Antibody Fv design against a DUF35 domain-containing protein

The target was a DUF35 domain-containing protein from a Deltaproteobacteria bacterium, possibly one domain of a longer chain.

Target sequence: MTGDRPEGDEPPAPEPVADRYYRGVISRVYYGSDSGTLRSEATGREYRFKFPFVEIVGPIPRVDGLREGMAVGFDLGWTSKGIRVTLIRVYD

Starting Fv: VH: QVQLVESGGGLVKPGGSLRLSCAASGFTISKAQMSWVRQAPGKGLEWVGRIMNEAGEVTTDYAAPVKGRFTFSRDDSKNTLYLQMSSLKTEDTALYYCTTNDPYNRRAKNGFAYWGQGTLVTVSS VL: DIQMTQSPSSLSASVGDRVTITCRASQSIDLLLNWYQQKPGKAPKFLIYAANRLAGGVPSRFRGSGSGTDFTLTISSLQPEDFATYYCQQVLEFPLTFGQGTKVEIK

Backbone model:
Amino acid sequence: MTGDRPEGDEPPAPEPVADRYYRGVISRVYYGSDSGTLRSEATGREYRFKFPFVEIVGPIPRVDGLREGMAVGFDLGWTSKGIRVTLIRVYD
Amino acid sequence: QVQLVESGGGLVKPGGSLRLSCAASGFTISKAQMSWVRQAPGKGLEWVGRIMNEAGEVTTDYAAPVKGRFTFSRDDSKNTLYLQMSSLKTEDTALYYCTTNDPYNRRAKNGFAYWGQGTLVTVSS
Amino acid sequence: DIQMTQSPSSLSASVGDRVTITCRASQSIDLLLNWYQQKPGKAPKFLIYAANRLAGGVPSRFRGSGSGTDFTLTISSLQPEDFATYYCQQVLEFPLTFGQGTKVEIK
Repeated sequence: MTGDRPEGDEPPAPEPVADRYYRGVISRVYYGSDSGTLRSEATGREYRFKFPFVEIVGPIPRVDGLREGMAVGFDLGWTSKGIRVTLIRVYD
Repeated sequence: QVQLVESGGGLVKPGGSLRLSCAASGFTISKAQMSWVRQAPGKGLEWVGRIMNEAGEVTTDYAAPVKGRFTFSRDDSKNTLYLQMSSLKTEDTALYYCTTNDPYNRRAKNGFAYWGQGTLVTVSS
Repeated sequence: DIQMTQSPSSLSASVGDRVTITCRASQSIDLLLNWYQQKPGKAPKFLIYAANRLAGGVPSRFRGSGSGTDFTLTISSLQPEDFATYYCQQVLEFPLTFGQGTKVEIK
């Protein structure tokens, strides 16, 4: 049993469509460098993002589809530069 | 199925050296952030460090108590992570876990989702 | 470095009890707080991420809450399999740090 899952214990089903991202608002966009900042709605903490190190998911999956004030979902991840925004979810 | 198996623990005298292994299956370790976490007998969890690839570059970070004495490496052909320990001290006595974030769920990458069983290192005169 | 302090260090409880464990960070970590469960002789099990989101396969009786510096893990109705030690962990910055643990024991 050590380290193994019980028989019949499949990986959990993919998360439902319900959003499980952190919540944030785009605070700055630097279109020339495909980068910017977003602010956590929970605490107001600001995070930096930069393409191609961030993945943008949604209808326009590019930095030029982001606007200041846009509400987004986001993930943080461990990168070579430390903890950074690794995913931005743009809602329809 | 993700599985991590540590080995190489044992008894060593202060000042000695030891190399731990973590054999991984069910995912490609060169595409993951791999970490070591240790737990002294009867004590809590302590992060030891991490290794990852990004853009063709290998990055390592170590906790202060082990920096300069511990070195992480990987053998990607064997899907195996190594922890080389040198100048060991009695306070390095612990169960050493290999761990990684969930390679199948990008939105949960911040947590240590998979752990090995641990390998015990005892540093004693 | 960010220090994580759990309270209490241990508690005794009965099956069916509501259990509350707290975790305080020495500086704001936003929502970047995980919880782990560890039973004797076993590796830790990933329980909660982002302060309040259940990891896969975790029963709904577990609930995380809080942001910034103050966080809580609640077990709404303690089950026999929940007697374990619980650890919080900040994942905002390296070195990643854990709380000292809270042991939940049978009364």

The site combined strand residues Y22, S40, R45, Y47 and D75 to W78 with helical R20 and loop residues Y21, T43, T79 and S80. Both antibody chains touched it, and each is numbered sequentially. All structures and binding effects here were computed rather than measured, and may be mistaken. Each trial was built on, and compared with, the template, meaning the best design so far.

Trial 1. Heavy-chain P103R+N110L was predicted to stabilize the complex greatly. In CDR-H3, N110 had only grazed target L76, G77 and W78, whereas leucine packed against all three, plausibly a better match for this nonpolar patch. Position 103 had no lasting contact either way. The pose also shifted, so neither change could take sole credit. Both entered the template.

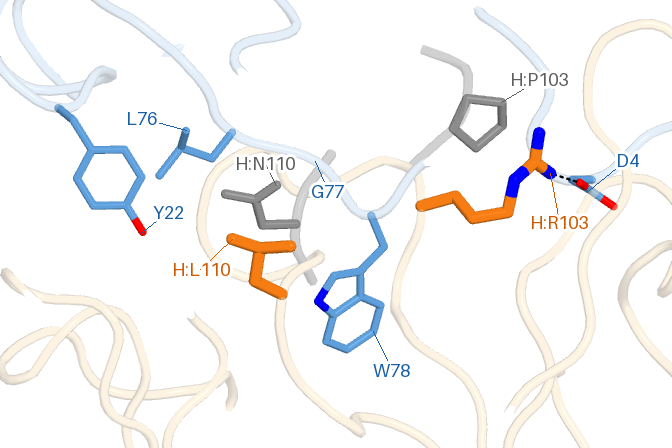
Heavy-chain N110L and P103R near target L76, G77 and W78, with old side chains gray, new ones orange and target residues blue. Each close-up shows one of several predicted models, with close polar atoms joined by dashes; the text goes by what most predictions agree on, which may be fewer bonds.

Trial 2. With heavy-chain N105I+light-chain R53G, predicted affinity was higher. Isoleucine lay against target E15, where asparagine had made no steady contact, and glycine gave up only a faint touch on target D19. In the shifted pose, heavy-chain R107 and light-chain V91 gained backbone hydrogen bonds to target Y22 and W78, respectively. Both changes were carried forward.

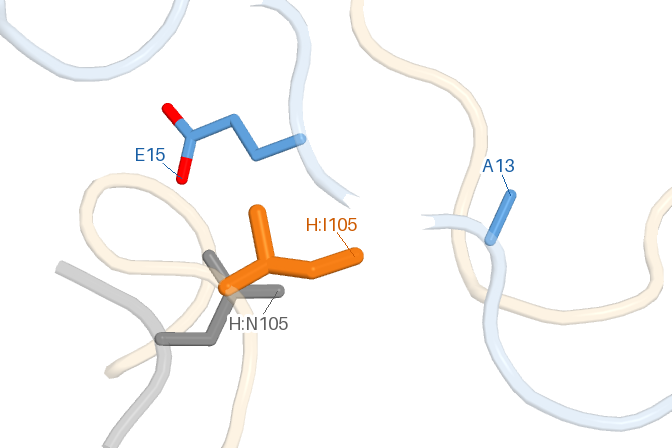
Heavy-chain N105I beside target A13 and E15.

Trial 3. Heavy-chain I105N+light-chain N52S performed about the same in silico. The target E15 contact and both new backbone bonds disappeared, while heavy-chain M52 and N101 regained packing on target W78. Light-chain position 52 stayed clear of the target. This suggested that I105 was dispensable, but the template stood.

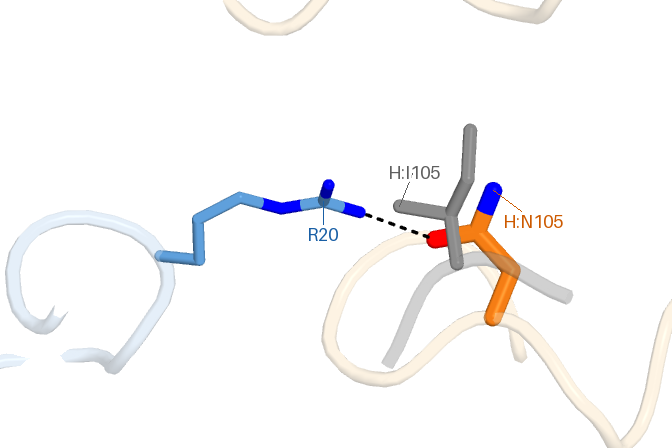
Heavy-chain I105N with target R20.

Trial 4. Heavy-chain I105Y+light-chain A50L was computed to be highly unfavorable. Tyrosine packed on target A13 instead of E15. Leucine still met target Y22, as alanine had, but light-chain L32 lost its contact with that ring. Crowding at Y22 was one possible cause, though neither change was tested alone.

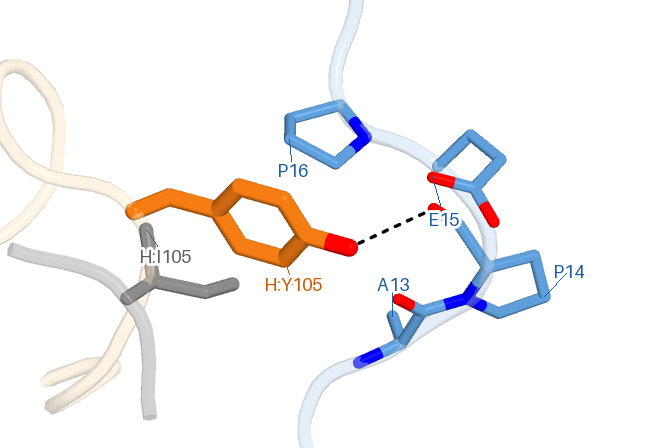
Heavy-chain I105Y near target A13 to P16.

Trial 5. Heavy-chain R107T+L110P underperformed in silico. R107 had stretched along target D19 to Y22, forming a salt bridge with D19, while the shorter threonine contacted target D75 instead. Proline touched target L76, G77 and W78, where leucine in this template had packed only on W78. The lost reach of arginine therefore seemed the likelier cost.

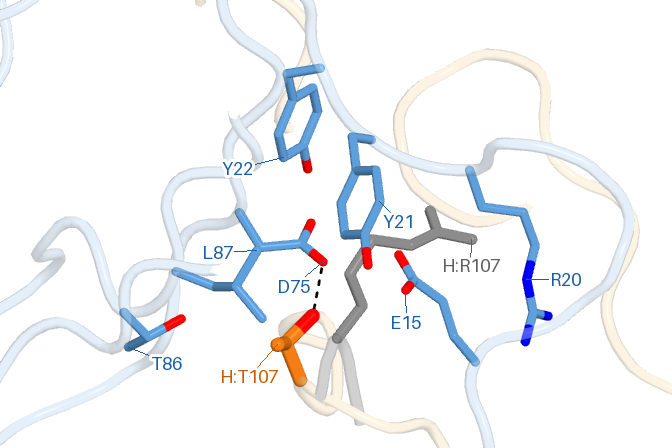
Heavy-chain R107T among target R20, Y21, Y22 and D75.

Trial 6. Light-chain L32M+A50V was predicted to destabilize the complex severely. Methionine kept leucine's partners, target Y22 and L76, and valine kept alanine's, Y22, so these contacts did not explain the drop. The pose moved and heavy-chain R107 lost contacts with target D19 and Y21, perhaps because the branched valine needed more room.

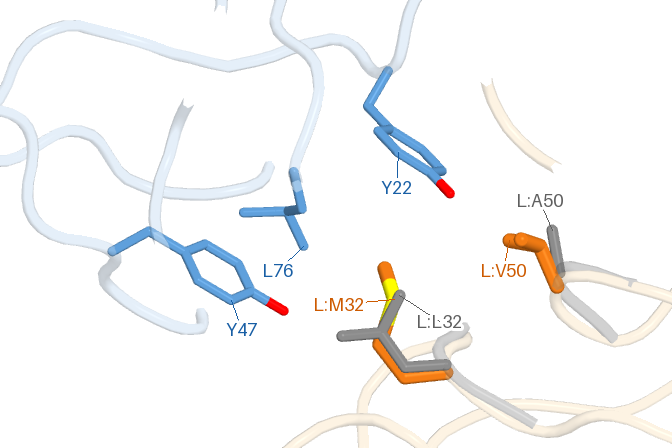
Light-chain L32M and A50V beside target Y22, Y47 and L76.

Trial 7. Predicted affinity was much lower for light-chain D30S. This CDR-L1 aspartate had hydrogen-bonded to target S40, T43 and Y47 and packed on T43 and R45. Serine kept the T43 and Y47 bonds but lost S40 and R45. The single change suggested that this cluster of hydroxyls, next to a positive arginine, suited a carboxylate with two accepting oxygens.

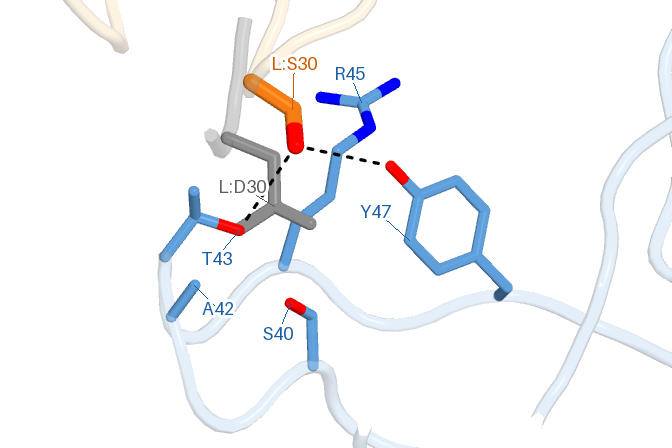
Light-chain D30S among target S40, T43, R45 and Y47.

Trial 8. Heavy-chain R50M+light-chain D30Q was expected to hurt binding badly. Methionine traded arginine's hydrogen bond to the target T79 backbone for packing on W78. Glutamine, longer than aspartate and neutral, rested on target R45 but made none of the bonds to S40, T43 or Y47. Either polar loss could have contributed.

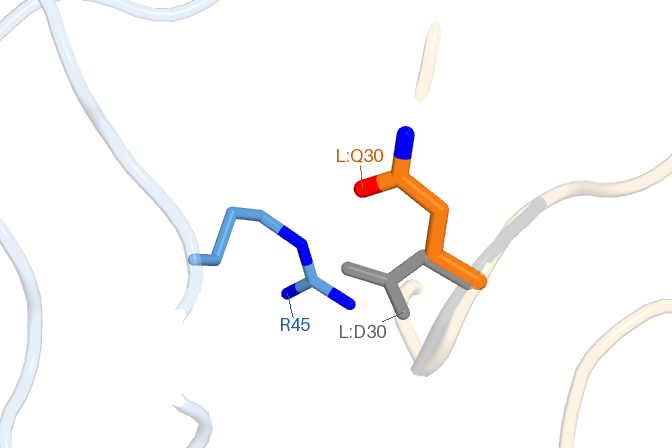
Light-chain D30Q beside target R45.

Trial 9. Heavy-chain R107D+light-chain L96I was computed to be unfavorable. Aspartate merely brushed target R20, giving up arginine's hold on D19 to Y22, while isoleucine packed on target W78 as leucine had. A short, negative side chain was probably a poor fit near the acidic target residues D19 and D75.

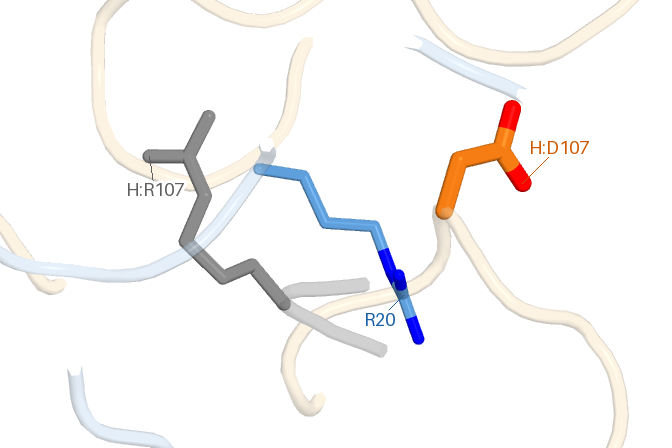
Heavy-chain R107D beside target R20.

Trial 10. Heavy-chain R106P outperformed the template in silico. Arginine had formed a salt bridge with target D75 but also sat close to the positive target R20. Proline gave up the bridge and kept the packing on R20 and Y21. Heavy-chain R107 moved its hydrogen bonds from target D19 and Y22 to R20 and D75, and heavy-chain L110 gained packing on target L76. Relief of charge repulsion, or a stiffer loop, may have outweighed the lost bridge. P106 joined the template.

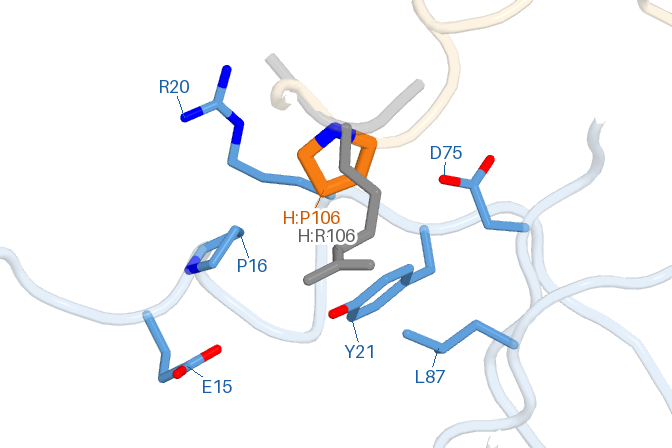
Heavy-chain R106P near target R20, Y21 and D75.

Trial 11. For light-chain A50V+L92F, predicted affinity was far lower. Both positions kept their partners, target Y22 and R45 respectively. However, the pose shifted, light-chain D30 lost its bond to target S40, and light-chain L31 left target Y22 and A42. The added bulk may have displaced CDR-L1.

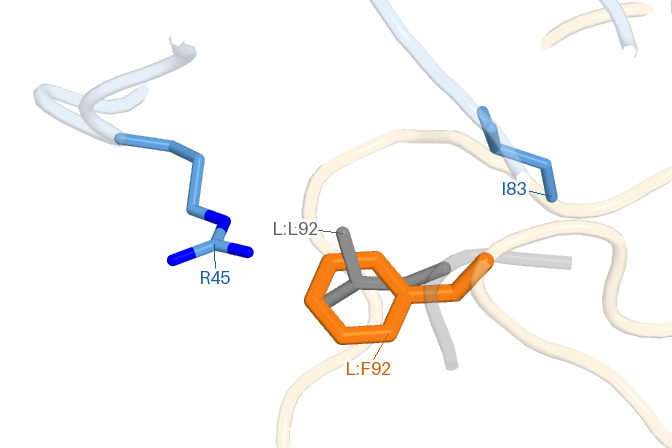
Light-chain L92F near target R45 and I83.

Trial 12. Heavy-chain R107S+light-chain L31Y was predicted to destabilize the complex strongly. Serine hydrogen-bonded to target D75 but abandoned arginine's contacts with R20, Y21 and Y22. Tyrosine kept leucine's contact with target Y22 and exchanged A42 for F74. As with threonine in trial 5, a bond to D75 apparently could not replace a long side chain, although the tyrosine may have shared the cost.

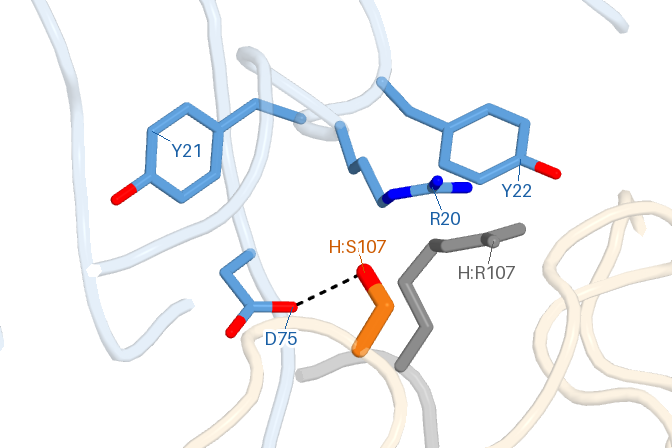
Heavy-chain R107S among target R20, Y21, Y22 and D75.

Trial 13. Light-chain L31F+V91A was expected to hurt binding. Phenylalanine met the same target residues as leucine, Y22 and A42. Alanine lost valine's packing on target W78 and only skimmed I83. Less cover for the tryptophan was a plausible cause, though the larger ring at 31 could not be excluded.

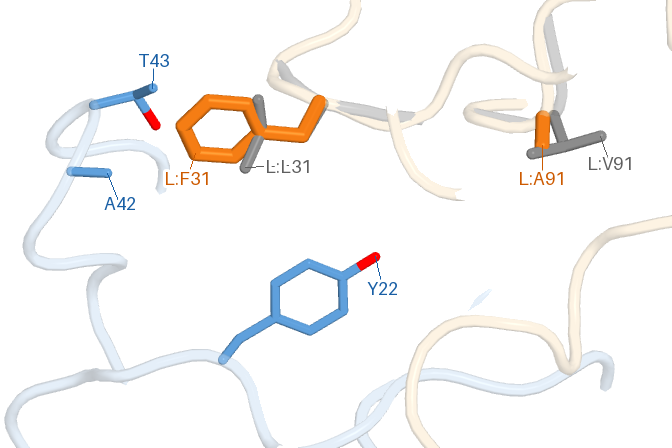
Light-chain L31F and V91A, with target Y22, A42 and T43.

Trial 14. Light-chain S28Y+D30P underperformed the template in silico. Tyrosine, like serine, stayed at the fringe near target T43. Proline preserved packing on target T43 and R45 but had no polar side chain to bond with S40, T43 or Y47. Light-chain L31 and L32 also slipped off target Y22. Packing alone seemed insufficient at position 30.

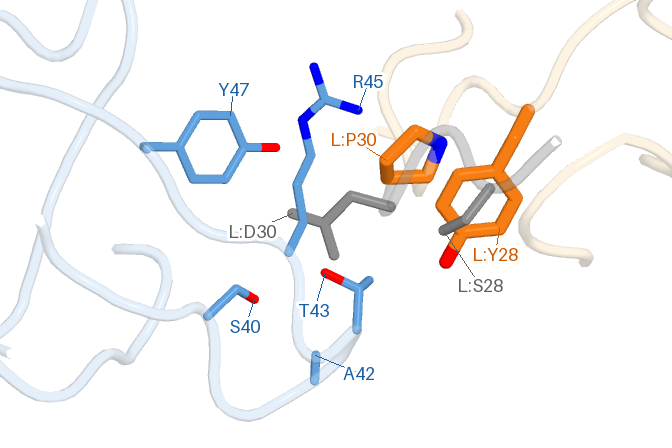
Light-chain D30P and S28Y near target S40, T43, R45 and Y47.

Trial 15. Heavy-chain L110Y was computed to be strongly unfavorable. Leucine had packed on target L76, G77, W78 and I83. Tyrosine left that patch and hydrogen-bonded to target D75 and the R20 backbone, while heavy-chain R107 lost its own bond to R20. The ring was probably too large for the space, and its polar contacts did not appear to repay the lost packing.

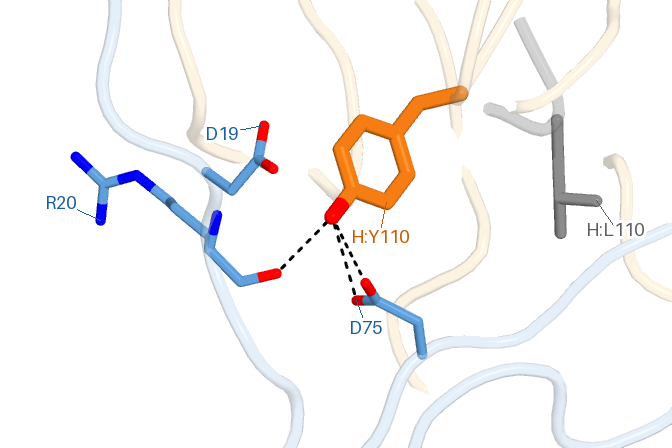
Heavy-chain L110Y near target D19, R20 and D75.

The best design came from trial 10 and carried heavy-chain P103R+N105I+R106P+N110L and light-chain R53G. It far outperformed the start in silico, with a confidently predicted interface.

Final Fv: VH: QVQLVESGGGLVKPGGSLRLSCAASGFTISKAQMSWVRQAPGKGLEWVGRIMNEAGEVTTDYAAPVKGRFTFSRDDSKNTLYLQMSSLKTEDTALYYCTTNDRYIPRAKLGFAYWGQGTLVTVSS VL: DIQMTQSPSSLSASVGDRVTITCRASQSIDLLLNWYQQKPGKAPKFLIYAANGLAGGVPSRFRGSGSGTDFTLTISSLQPEDFATYYCQQVLEFPLTFGQGTKVEIK

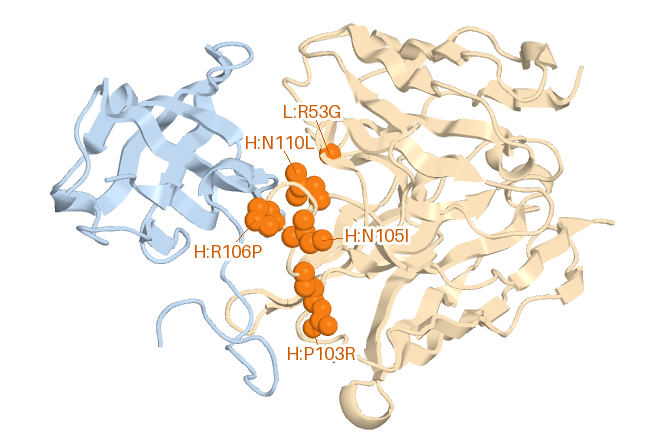
The final complex, with the target pale blue, the binder pale orange and side chains that differ from the start as orange spheres.

Overall, the predictions favored nonpolar cover around target W78, supplied by heavy-chain L110 and M52 and light-chain V91, F94 and L96. At its edge, heavy-chain R50 and E54 hydrogen-bonded to target T79 and S80. Single changes gave the clearest preferences: leucine over tyrosine at heavy-chain 110, proline over arginine at heavy-chain 106 beside target R20, and aspartate over serine at light-chain 30, facing target S40, T43 and Y47.

Paired changes pointed less firmly to a long arginine at heavy-chain 107 along target R20 to Y22, and to a small alanine at light-chain 50 against Y22, accompanied by leucines at light-chain 31 and 32. The predictions argued against adding bulk around target Y22, shortening heavy-chain R107, removing the light-chain D30 carboxylate, or trading packing near target W78 for polar contacts.